Target, a DUF2191 domain-containing protein from Verrucomicrobiota: MSITLEVDDEVLSHLPLGPGERERHMRIELATRYYAKRWLTFGRAAVMADLDRLAFACELVERGIPRDYGLTEAMEDIADARG

Starting antibody Fv: VH: QVQLQESGPGLVKPSETLSLTCTVSGGSISIRDIDWGWIRQPPGKGLEWIGSIDYSGAAFYNPSLKSRVTISVDTSKNQFSLKMNSMTAADTAVYYCARDLMGADVRRGRIIGNLFDYWGQGTLVTVSS VL: QSALTQPPSVSGAPGQRVAISCTGSSANISPGILMHWYQQLPRTAPKLLIYGSSNRPSGVPDRFSGSQSGTSASLVITGLQPEDEADYFCQSVDSSNSALVFGTGTKVTVL

Modelled complex:
């Protein structure tokens, strides 16, 4: 089951987005926010945004949203495995 | 320390389905922002990414294989699995599981992309009558 | 074609410098799409050698270095050692189809 949100057209007219851009932009904003709130995993948020992993990562970077488990932590794990 | 180990049959008949399992030990599979991938290598040839999955079940596949591949995860067993339908001789390869990471340099606005930092030892799957 | 092309083989004497090229397209090598490199010793799994174009994981000797410019990437081994005899693969993502893509592979032979 999916949901549909209705937003007042007057409110939407104040956004710097063309009518064809609004739904996609709102979907990405929700997905990145829910990822940032730790409600969704990276993969689930990417699916919600209708984006591939690379594209969703770019949207997170653009918004300044860090990932929980980054490359620094992964490289520390590699060092531990060797030591 | 995280270790990955592939298990499954080494011989598959043409047209049948390959089923492989990767067991993760030394750490949990249920880590946010970690993906778990399958990669194969035909003997004497290069590497081909098959697909990756996170612990919530969100999966991403190589478009060239997507129609016949399913990757799944079982967090209670700390395992993830590969099923590949309609096997042919061209699918004979060493199959690896690996940990799939994406890094970012937020200060520079760059995506380091997906990379594979831990690999299993690999298991040879031969497709033969 | 989204393939990452590498020379099939390169060789050098111990102590020499060898370089391995990896050539693609703007869809898989660009300022926003960084290259990774793997070393595969005979009959073993690949091992991450270089990530993010030029970074070495802990435990990788500093004689291995990477760089990337335009639609090409390069792995350089200085002070070549017998244990460096292996296959080397570059890897990135193809932004046109979202596939993770490996290069064709290069066998390094130590003479």
């Amino acid at each position: 089951m999916s949901i549909t949100l209705e937003v007042d057209d007057e409110v939407l007219s104040h956004l710097p987005l063309g009518p064809g851009e609004r739904e996609r932009h709102m979907r990405i904003e929700l997905a990145t926010r829910y990822y940032a709130k730790r409600w969704l995993t990276f993969g689930r948020a990417a699916v919600m945004a209708d984006l591939d992993r690379l594209a969703f990562a770019c949207e997170l970077v653009e918004r300044g949203i860090p990932r929980d488990y980054g490359l620094t932590e992964a490289m520390e794990d590699i060092a531990d495995a060797r030591g | 320390q995280v270790q990955l180990q592939e298990s499954g049959p080494g011989l598959v008949k043409p047209s049948e389905t390959l089923s492989l399992t990767c067991t993760v030990s030394g750490g949990s599979i249920s880590i946010r922002d970690i993906d778990w991938g399958w990669i194969r290598q035909p003997p004497g040839k290069g590497l081909e990414w098959i697909g990756s999955i996170d612990y919530s079940g969100a999966a991403f596949y190589n478009p060239s294989l997507k129609s016949r591949v399913t990757i799944s995860v079982d967090t209670s067993k700390n395992q993830f699995s590969l099923k590949m339908n309609s096997m042919t001789a061209a699918d004979t390869a060493v199959y690896y599981c690996a940990r799939d990471l994406m890094g970012a340099d937020v200060r520079r606005g760059r995506i380091i992309g997906n990379l594979f930092d831990y690999w299993g030892q690999g298991t040879l799957v031969t497709v033969s009558s | 074609q989204s393939a990452l092309t590498q020379p099939p083989s390169v060789s050098g004497a111990p102590g020499q410098r060898v370089a391995i090229s990896c050539t693609g397209s703007s869809a898989n090598i660009s300022p926003g799409i960084l290259m990774h490199w793997y070393q595969q010793l005979p009959r073993t799994a690949p091992k991450l050698l270089i990530y993010g174009s030029s970074n070495r994981p802990s435990g990788v000797p500093d004689r291995f270095s990477g760089s990337q410019s335009g639609t090409s990437a390069s792995l350089v081994i200085t002070g070549l050692q017998p244990e460096d005899e292996a296959d080397y693969f570059c890897q990135s993502v193809d932004s046109s189809n979202s596939a993770l893509v490996f290069g064709t592979g290069t066998k390094v032979t130590v003479l």

The site is largely helical. A polar stretch of the target from Thr41 to Arg44 faces CDR-H2, its loop from Arg67 to Tyr69 faces CDR-H1, and its nonpolar Leu54, Val61, Leu71 and Ala74 lie against CDR-H3. Residues are numbered sequentially along each chain. All structures and binding outcomes here come from computational prediction, not measurement. Each mutant is compared with the parent sequence, the best design up to that point.

## Heavy-chain D33Y/Y118P

Binding-wise, the D33Y/Y118P mutant is predicted to be impaired. Heavy-chain Asp33 hydrogen-bonds to target Tyr35 and the Asp68 backbone, whereas tyrosine bonds to target Arg38 and rests on Asp68 and Tyr69. Proline at 118 gives up hydrogen bonds to the backbone of target Asp77 and Ile78, keeping only contact with Ala81. Either loss could be responsible.

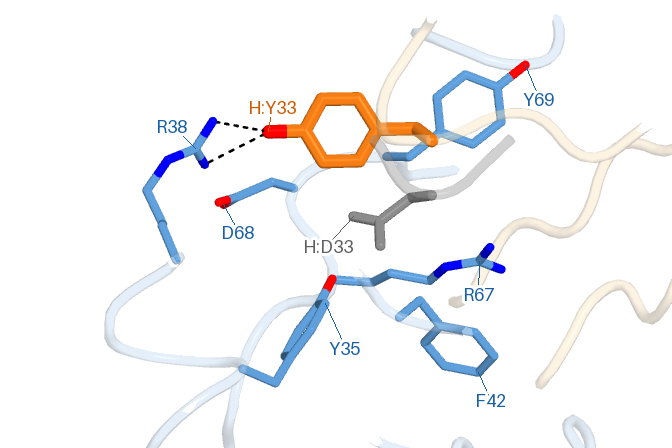
Heavy-chain D33Y near target Tyr35, Arg38, Asp68 and Tyr69, with the old side chain gray, the new one orange and target residues blue. These views use one predicted model apiece and draw its polar contacts as dashes; some don't hold up in repeat predictions, and the text doesn't count them.

## Heavy-chain D100E, light-chain I33V

Here D100E/I33V is evaluated, and the result is a predicted tighter binder than the parent sequence. Heavy-chain Glu100 keeps the aspartate's salt bridge to target Arg53, and light-chain Val33 grazes target Leu54, where isoleucine had no steady contact. The longer acid may reach the arginine more comfortably, but the contacts hardly explain the gain. Both substitutions are carried forward.

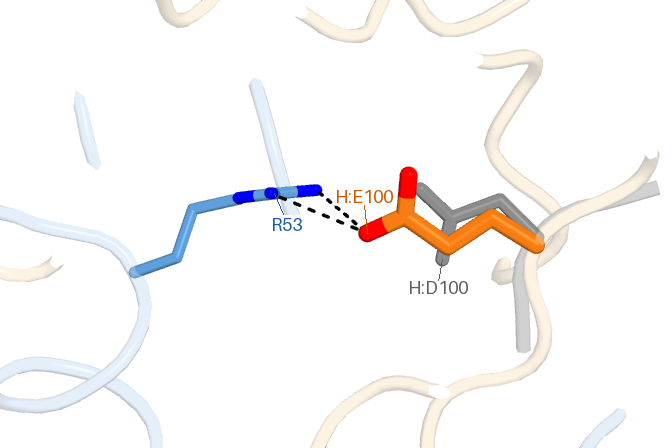
Heavy-chain D100E beside target Arg53.

## Heavy-chain I34Y/S52A

With I34Y/S52A, binding is expected to decrease. Tyrosine at 34 lies against target Tyr69 as isoleucine did, and position 52 remains at the margin of target Arg53. Heavy-chain Ile31 loses its contact with target Tyr69, so the larger ring may disturb CDR-H1, though the serine substitution could also contribute.

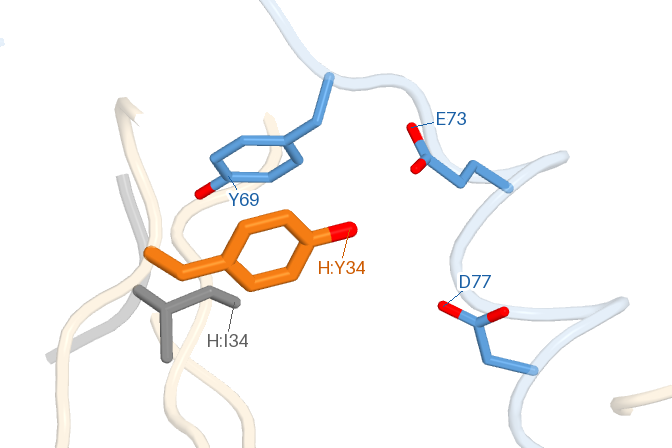
Heavy-chain I34Y with target Tyr69, Glu73 and Asp77.

## Heavy-chain A104I

In the modelled complex, A104I is an affinity-enhancing change. Alanine in this CDR-H3 position only skims target Val61 and Arg67. Isoleucine packs against both, reaches Ala57 and Leu60, and forms a backbone-to-backbone hydrogen bond with Arg67. The branched side chain probably fills a nonpolar patch that a methyl group leaves open. Ile104 joins the parent sequence.

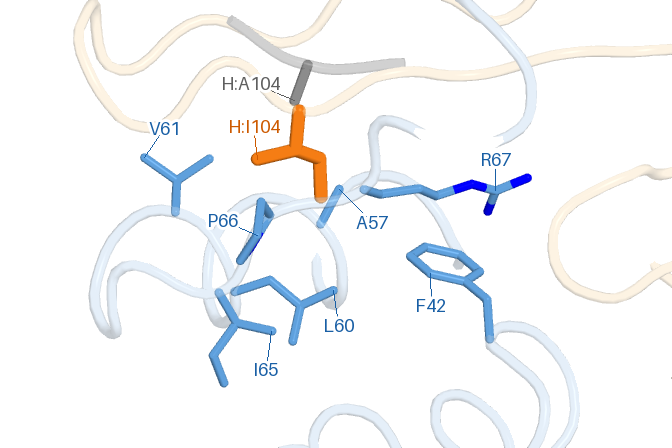
Heavy-chain A104I among target Ala57, Leu60, Val61 and Arg67.

## Heavy-chain F60P/D117E

For this binder, F60P/D117E is predicted to hinder binding severely. Heavy-chain Phe60 covers target Gly43, Ala46 and Arg53, while proline retains only Arg53. Heavy-chain Asp54 also loses its hydrogen bond to the target Gly43 backbone. Position 117 touches target Ile78 with either acid, making the missing ring the likelier, though unproven, cause.

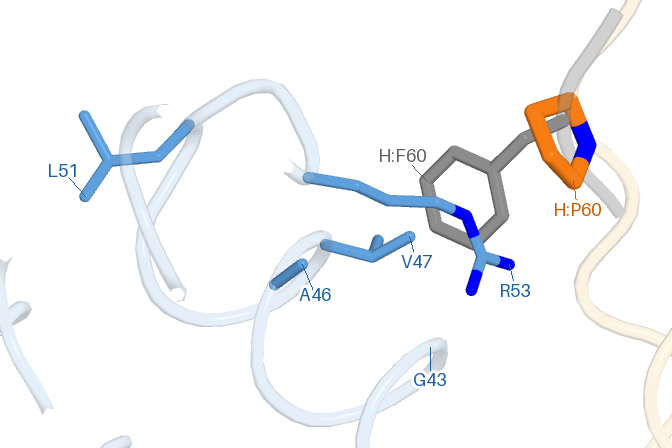
Heavy-chain F60P facing target Gly43, Ala46 and Arg53.

## Heavy-chain S56I

Predicted binding is greatly impaired in the S56I mutant. The CDR-H2 serine hydrogen-bonds to target Thr41 and Arg44, while isoleucine merely leans on Arg44. Neighbouring contacts of heavy-chain Asp54, Tyr55 and Ala58 disappear too. A small hydroxyl side chain appears to let the whole loop settle against this polar stretch.

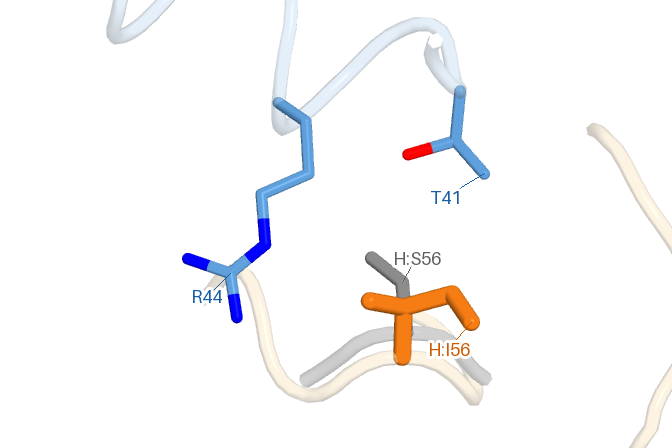
Heavy-chain S56I next to target Thr41 and Arg44.

## Heavy-chain R32K

The R32K substitution yields a binder computed to be about as tight as the parent sequence. Arginine hydrogen-bonds to the backbone of target Tyr35 and Leu40 but sits near the like charge of Arg38. Lysine bonds to the Arg38 backbone instead, and heavy-chain Asp33 gains a salt bridge to that residue. The changes may offset each other, and Arg32 stays.

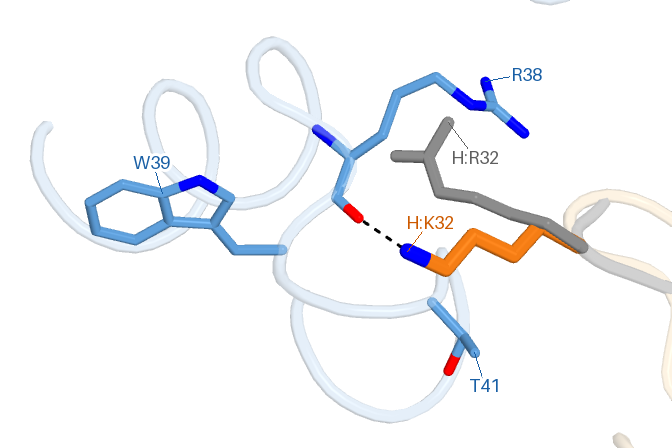
Heavy-chain R32K with target Arg38, Trp39 and Thr41, the old binder superimposed on the new pose.

## Heavy-chain M102Q, light-chain S58Q

With M102Q/S58Q, binding is expected to stay roughly level. Heavy-chain Gln102 lies against target Phe42 and Arg67 much as methionine does and still hydrogen-bonds to Arg67, suggesting that length matters more than polarity here. Light-chain position 58 loosens its contact with target Ala79. Neither substitution is kept.

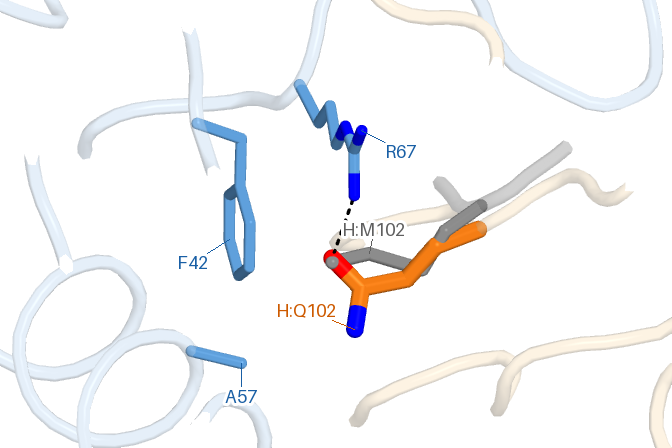
Heavy-chain M102Q among target Phe42, Ala57 and Arg67.

## Heavy-chain G103L, light-chain S53G/S96N

The combination G103L/S53G/S96N is predicted to enhance affinity. Heavy-chain Gly103 scarcely meets target Arg67, whereas leucine packs against target Leu71 and Ala74. Light-chain position 53 has no steady contact before or after, and Asn96 only brushes target Asp52. Covering more nonpolar helix surface is the most plausible explanation, although the leucine is not tested alone. All three substitutions are carried forward.

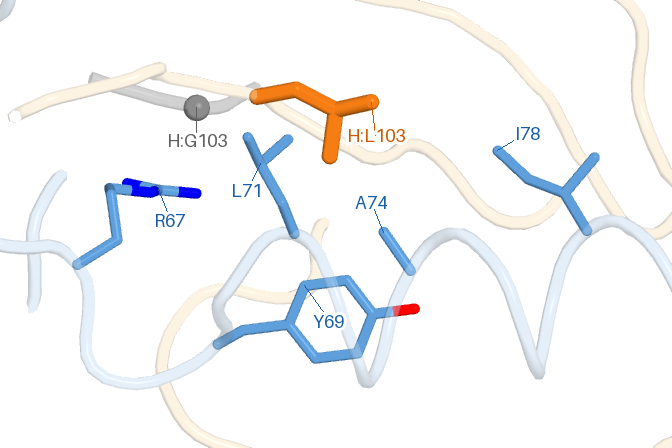
Heavy-chain G103L with target Arg67, Leu71 and Ala74.

## Heavy-chain G57L, light-chain S58A/V93S

In the model, G57L/S58A/V93S hinders binding. All three positions are peripheral before and after: heavy-chain 57 by target Arg44, light-chain 58 by Ala79 and Arg82, and light-chain 93 by Leu54. However, heavy-chain Asp54 and Ser56 lose hydrogen bonds to target Gly43 and Arg44, respectively. Replacing glycine may distort the CDR-H2 turn that presents them.

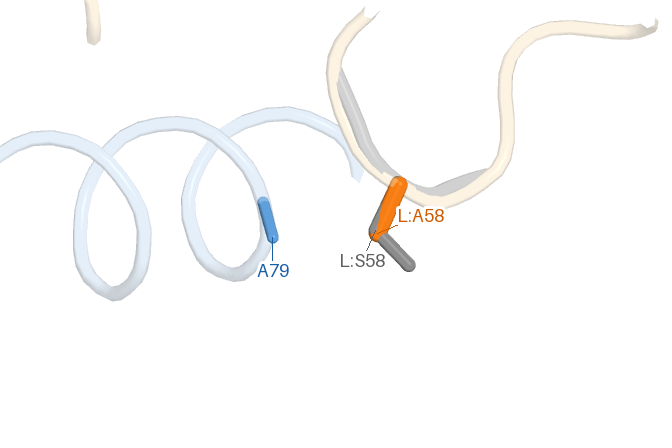
Light-chain S58A near target Ala79.

## Heavy-chain D54N/A58L, light-chain P57E

The D54N/A58L/P57E mutant is predicted to bind far more poorly. Heavy-chain Asn54 loses the aspartate's hydrogen bonds to target Thr41 and the Gly43 backbone, and Leu58 trades target Arg44 for Val47. Light-chain Glu57 abandons the proline's packing against target Ile78 and Arg82. Two regions are disturbed together, so their shares cannot be separated.

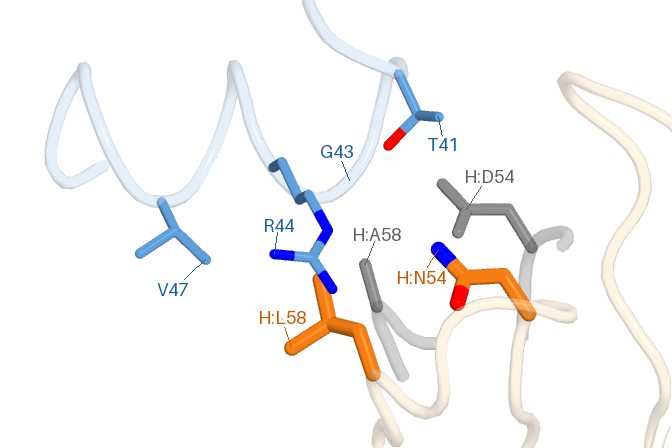
Heavy-chain D54N/A58L with target Thr41, Gly43, Arg44 and Val47.

## Heavy-chain D35Y/I104V

Evaluating D35Y/I104V gives a much looser predicted binder than the parent sequence. Tyrosine at 35 contacts target Phe42, Gly43 and Arg53 but cannot replace the aspartate's salt bridge to Arg53. Valine at 104 keeps target Arg67 and loses Val61. New aromatic packing apparently fails to compensate for the combined losses.

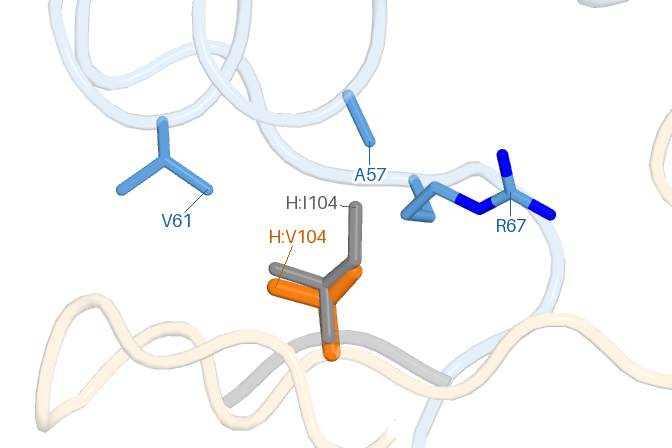
Heavy-chain I104V with target Ala57, Val61 and Arg67.

## Heavy-chain G57W/I111W, light-chain L100D

With G57W/I111W/L100D, binding is expected to fall sharply. Heavy-chain Ile111 fits against target Leu54, Ala57, Cys58 and Val61, but tryptophan retains only Leu54. Light-chain Asp100 gains a salt bridge to target Arg53 while heavy-chain Asp35 loses its own. Heavy-chain Trp57 stays marginal to target Arg44, and CDR-H2 again sheds hydrogen bonds. Poorly accommodated bulk is a plausible cause.

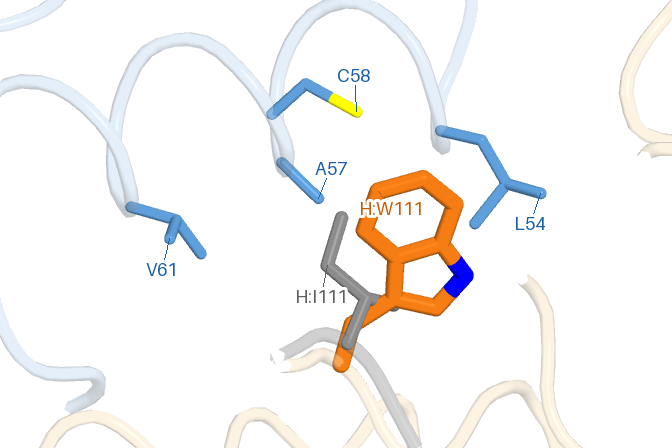
Heavy-chain I111W against target Leu54, Ala57, Cys58 and Val61.

## Heavy-chain R32T/D33Y/R110W

In the computed complex, R32T/D33Y/R110W strongly reduces affinity. Threonine at 32 replaces the arginine's salt bridge to target Asp68 with a hydrogen bond and gives up Tyr35 and Leu40. Tyrosine at 33 forfeits a salt bridge to target Arg67 and several hydrogen bonds. Position 110 remains at the fringe of target Val61, so the dismantled CDR-H1 network is the likelier cause.

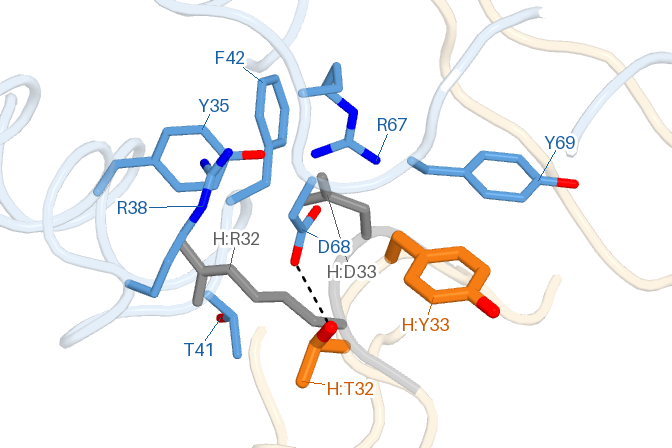
Heavy-chain R32T/D33Y with target Tyr35, Arg38, Arg67, Asp68 and Tyr69.

## Heavy-chain L103R

For this binder, L103R is predicted to hinder binding. Leucine covers target Leu71 and Ala74, whereas arginine shifts to Gly70 and Leu71. Heavy-chain Ile111 also loses target Val61. A charged, flexible side chain probably suits this nonpolar surface less well.

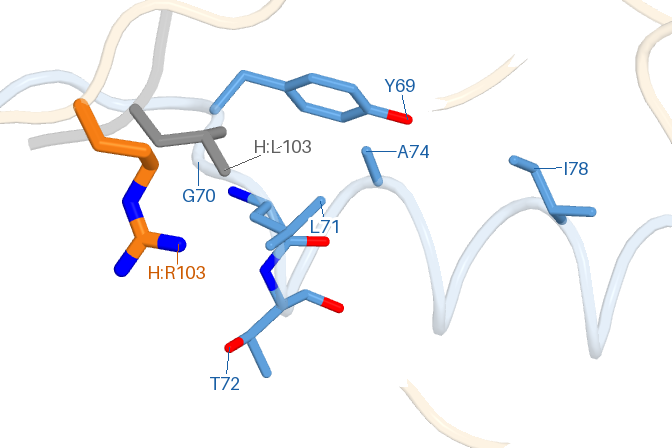
Heavy-chain L103R near target Gly70, Leu71 and Ala74.

## Heavy-chain L103W

Binding-wise, the L103W mutant is essentially unchanged in the prediction. Tryptophan preserves the leucine's packing against target Leu71 and Ala74. The position seems to have room for a larger hydrophobic group without rewarding it, and Leu103 stays.

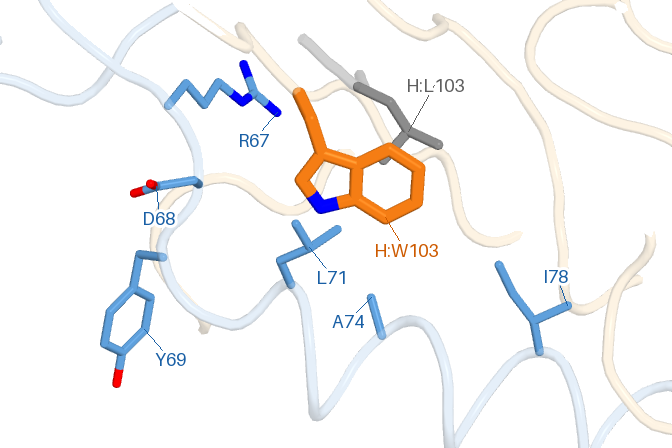
Heavy-chain L103W near target Leu71 and Ala74.

## Heavy-chain D54E/I104T

The D54E/I104T mutant is modelled to bind about as tightly as the parent sequence. Glutamate preserves the hydrogen bonds to target Thr41 and the Gly43 backbone. Threonine still contacts target Val61 and Arg67, suggesting that occupying this patch matters more than being strictly nonpolar. Neither substitution is adopted.

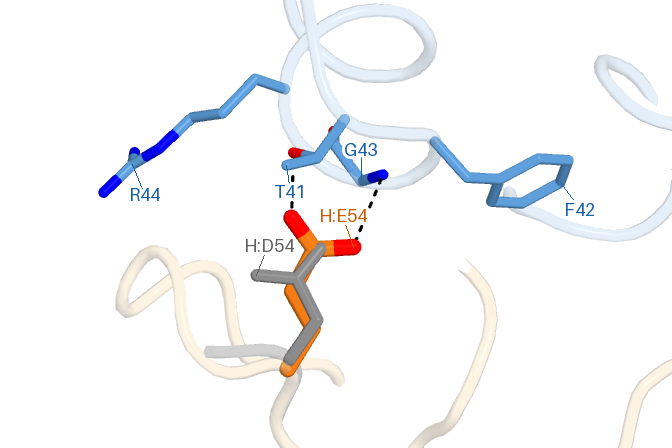
Heavy-chain D54E beside target Thr41 and Gly43.

## What the target favors

The best design carries heavy-chain D100E/G103L/A104I and light-chain I33V/S53G/S96N. It is predicted to bind far better than the starting Fv, with a confidently modelled interface.

Its sequence: VH: QVQLQESGPGLVKPSETLSLTCTVSGGSISIRDIDWGWIRQPPGKGLEWIGSIDYSGAAFYNPSLKSRVTISVDTSKNQFSLKMNSMTAADTAVYYCARELMLIDVRRGRIIGNLFDYWGQGTLVTVSS VL: QSALTQPPSVSGAPGQRVAISCTGSSANISPGVLMHWYQQLPRTAPKLLIYGGSNRPSGVPDRFSGSQSGTSASLVITGLQPEDEADYFCQSVDSNNSALVFGTGTKVTVL

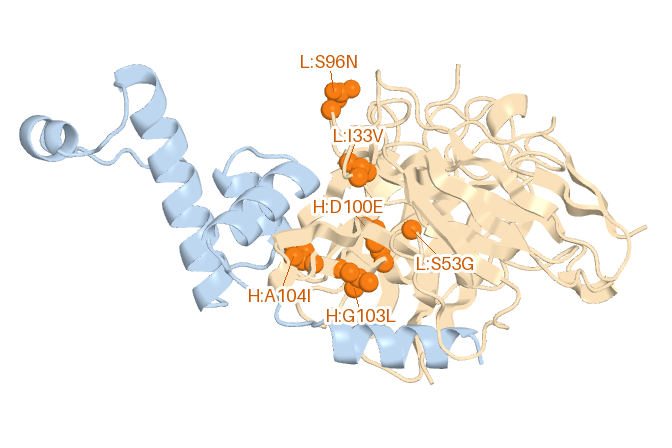
The whole final complex, with the target pale blue, the binder pale orange and side chains that differ from the start as orange spheres.

The predictions favor a CDR-H3 that covers the target's nonpolar helix faces: leucine or tryptophan at heavy-chain 103 against target Leu71 and Ala74, a branched residue such as isoleucine at 104 against Val61, and isoleucine at 111.

Around this packing, they favor matched polar groups. Heavy-chain Asp35 and Glu100 pair with target Arg53, while heavy-chain Asp33 and a basic residue at 32 engage the target near Tyr35 and Arg67. In CDR-H2, an acid at 54 and serine at 56 hold target Thr41, Gly43 and Arg44, supported by Gly57 and Phe60.

The clearest substitutions to avoid are heavy-chain S56I and L103R. Bulk at heavy-chain 57 or 111, tyrosine in place of heavy-chain Asp33 or Asp35, and removal of the Phe60 ring also accompany weaker predicted binding, though each is tested only alongside other substitutions.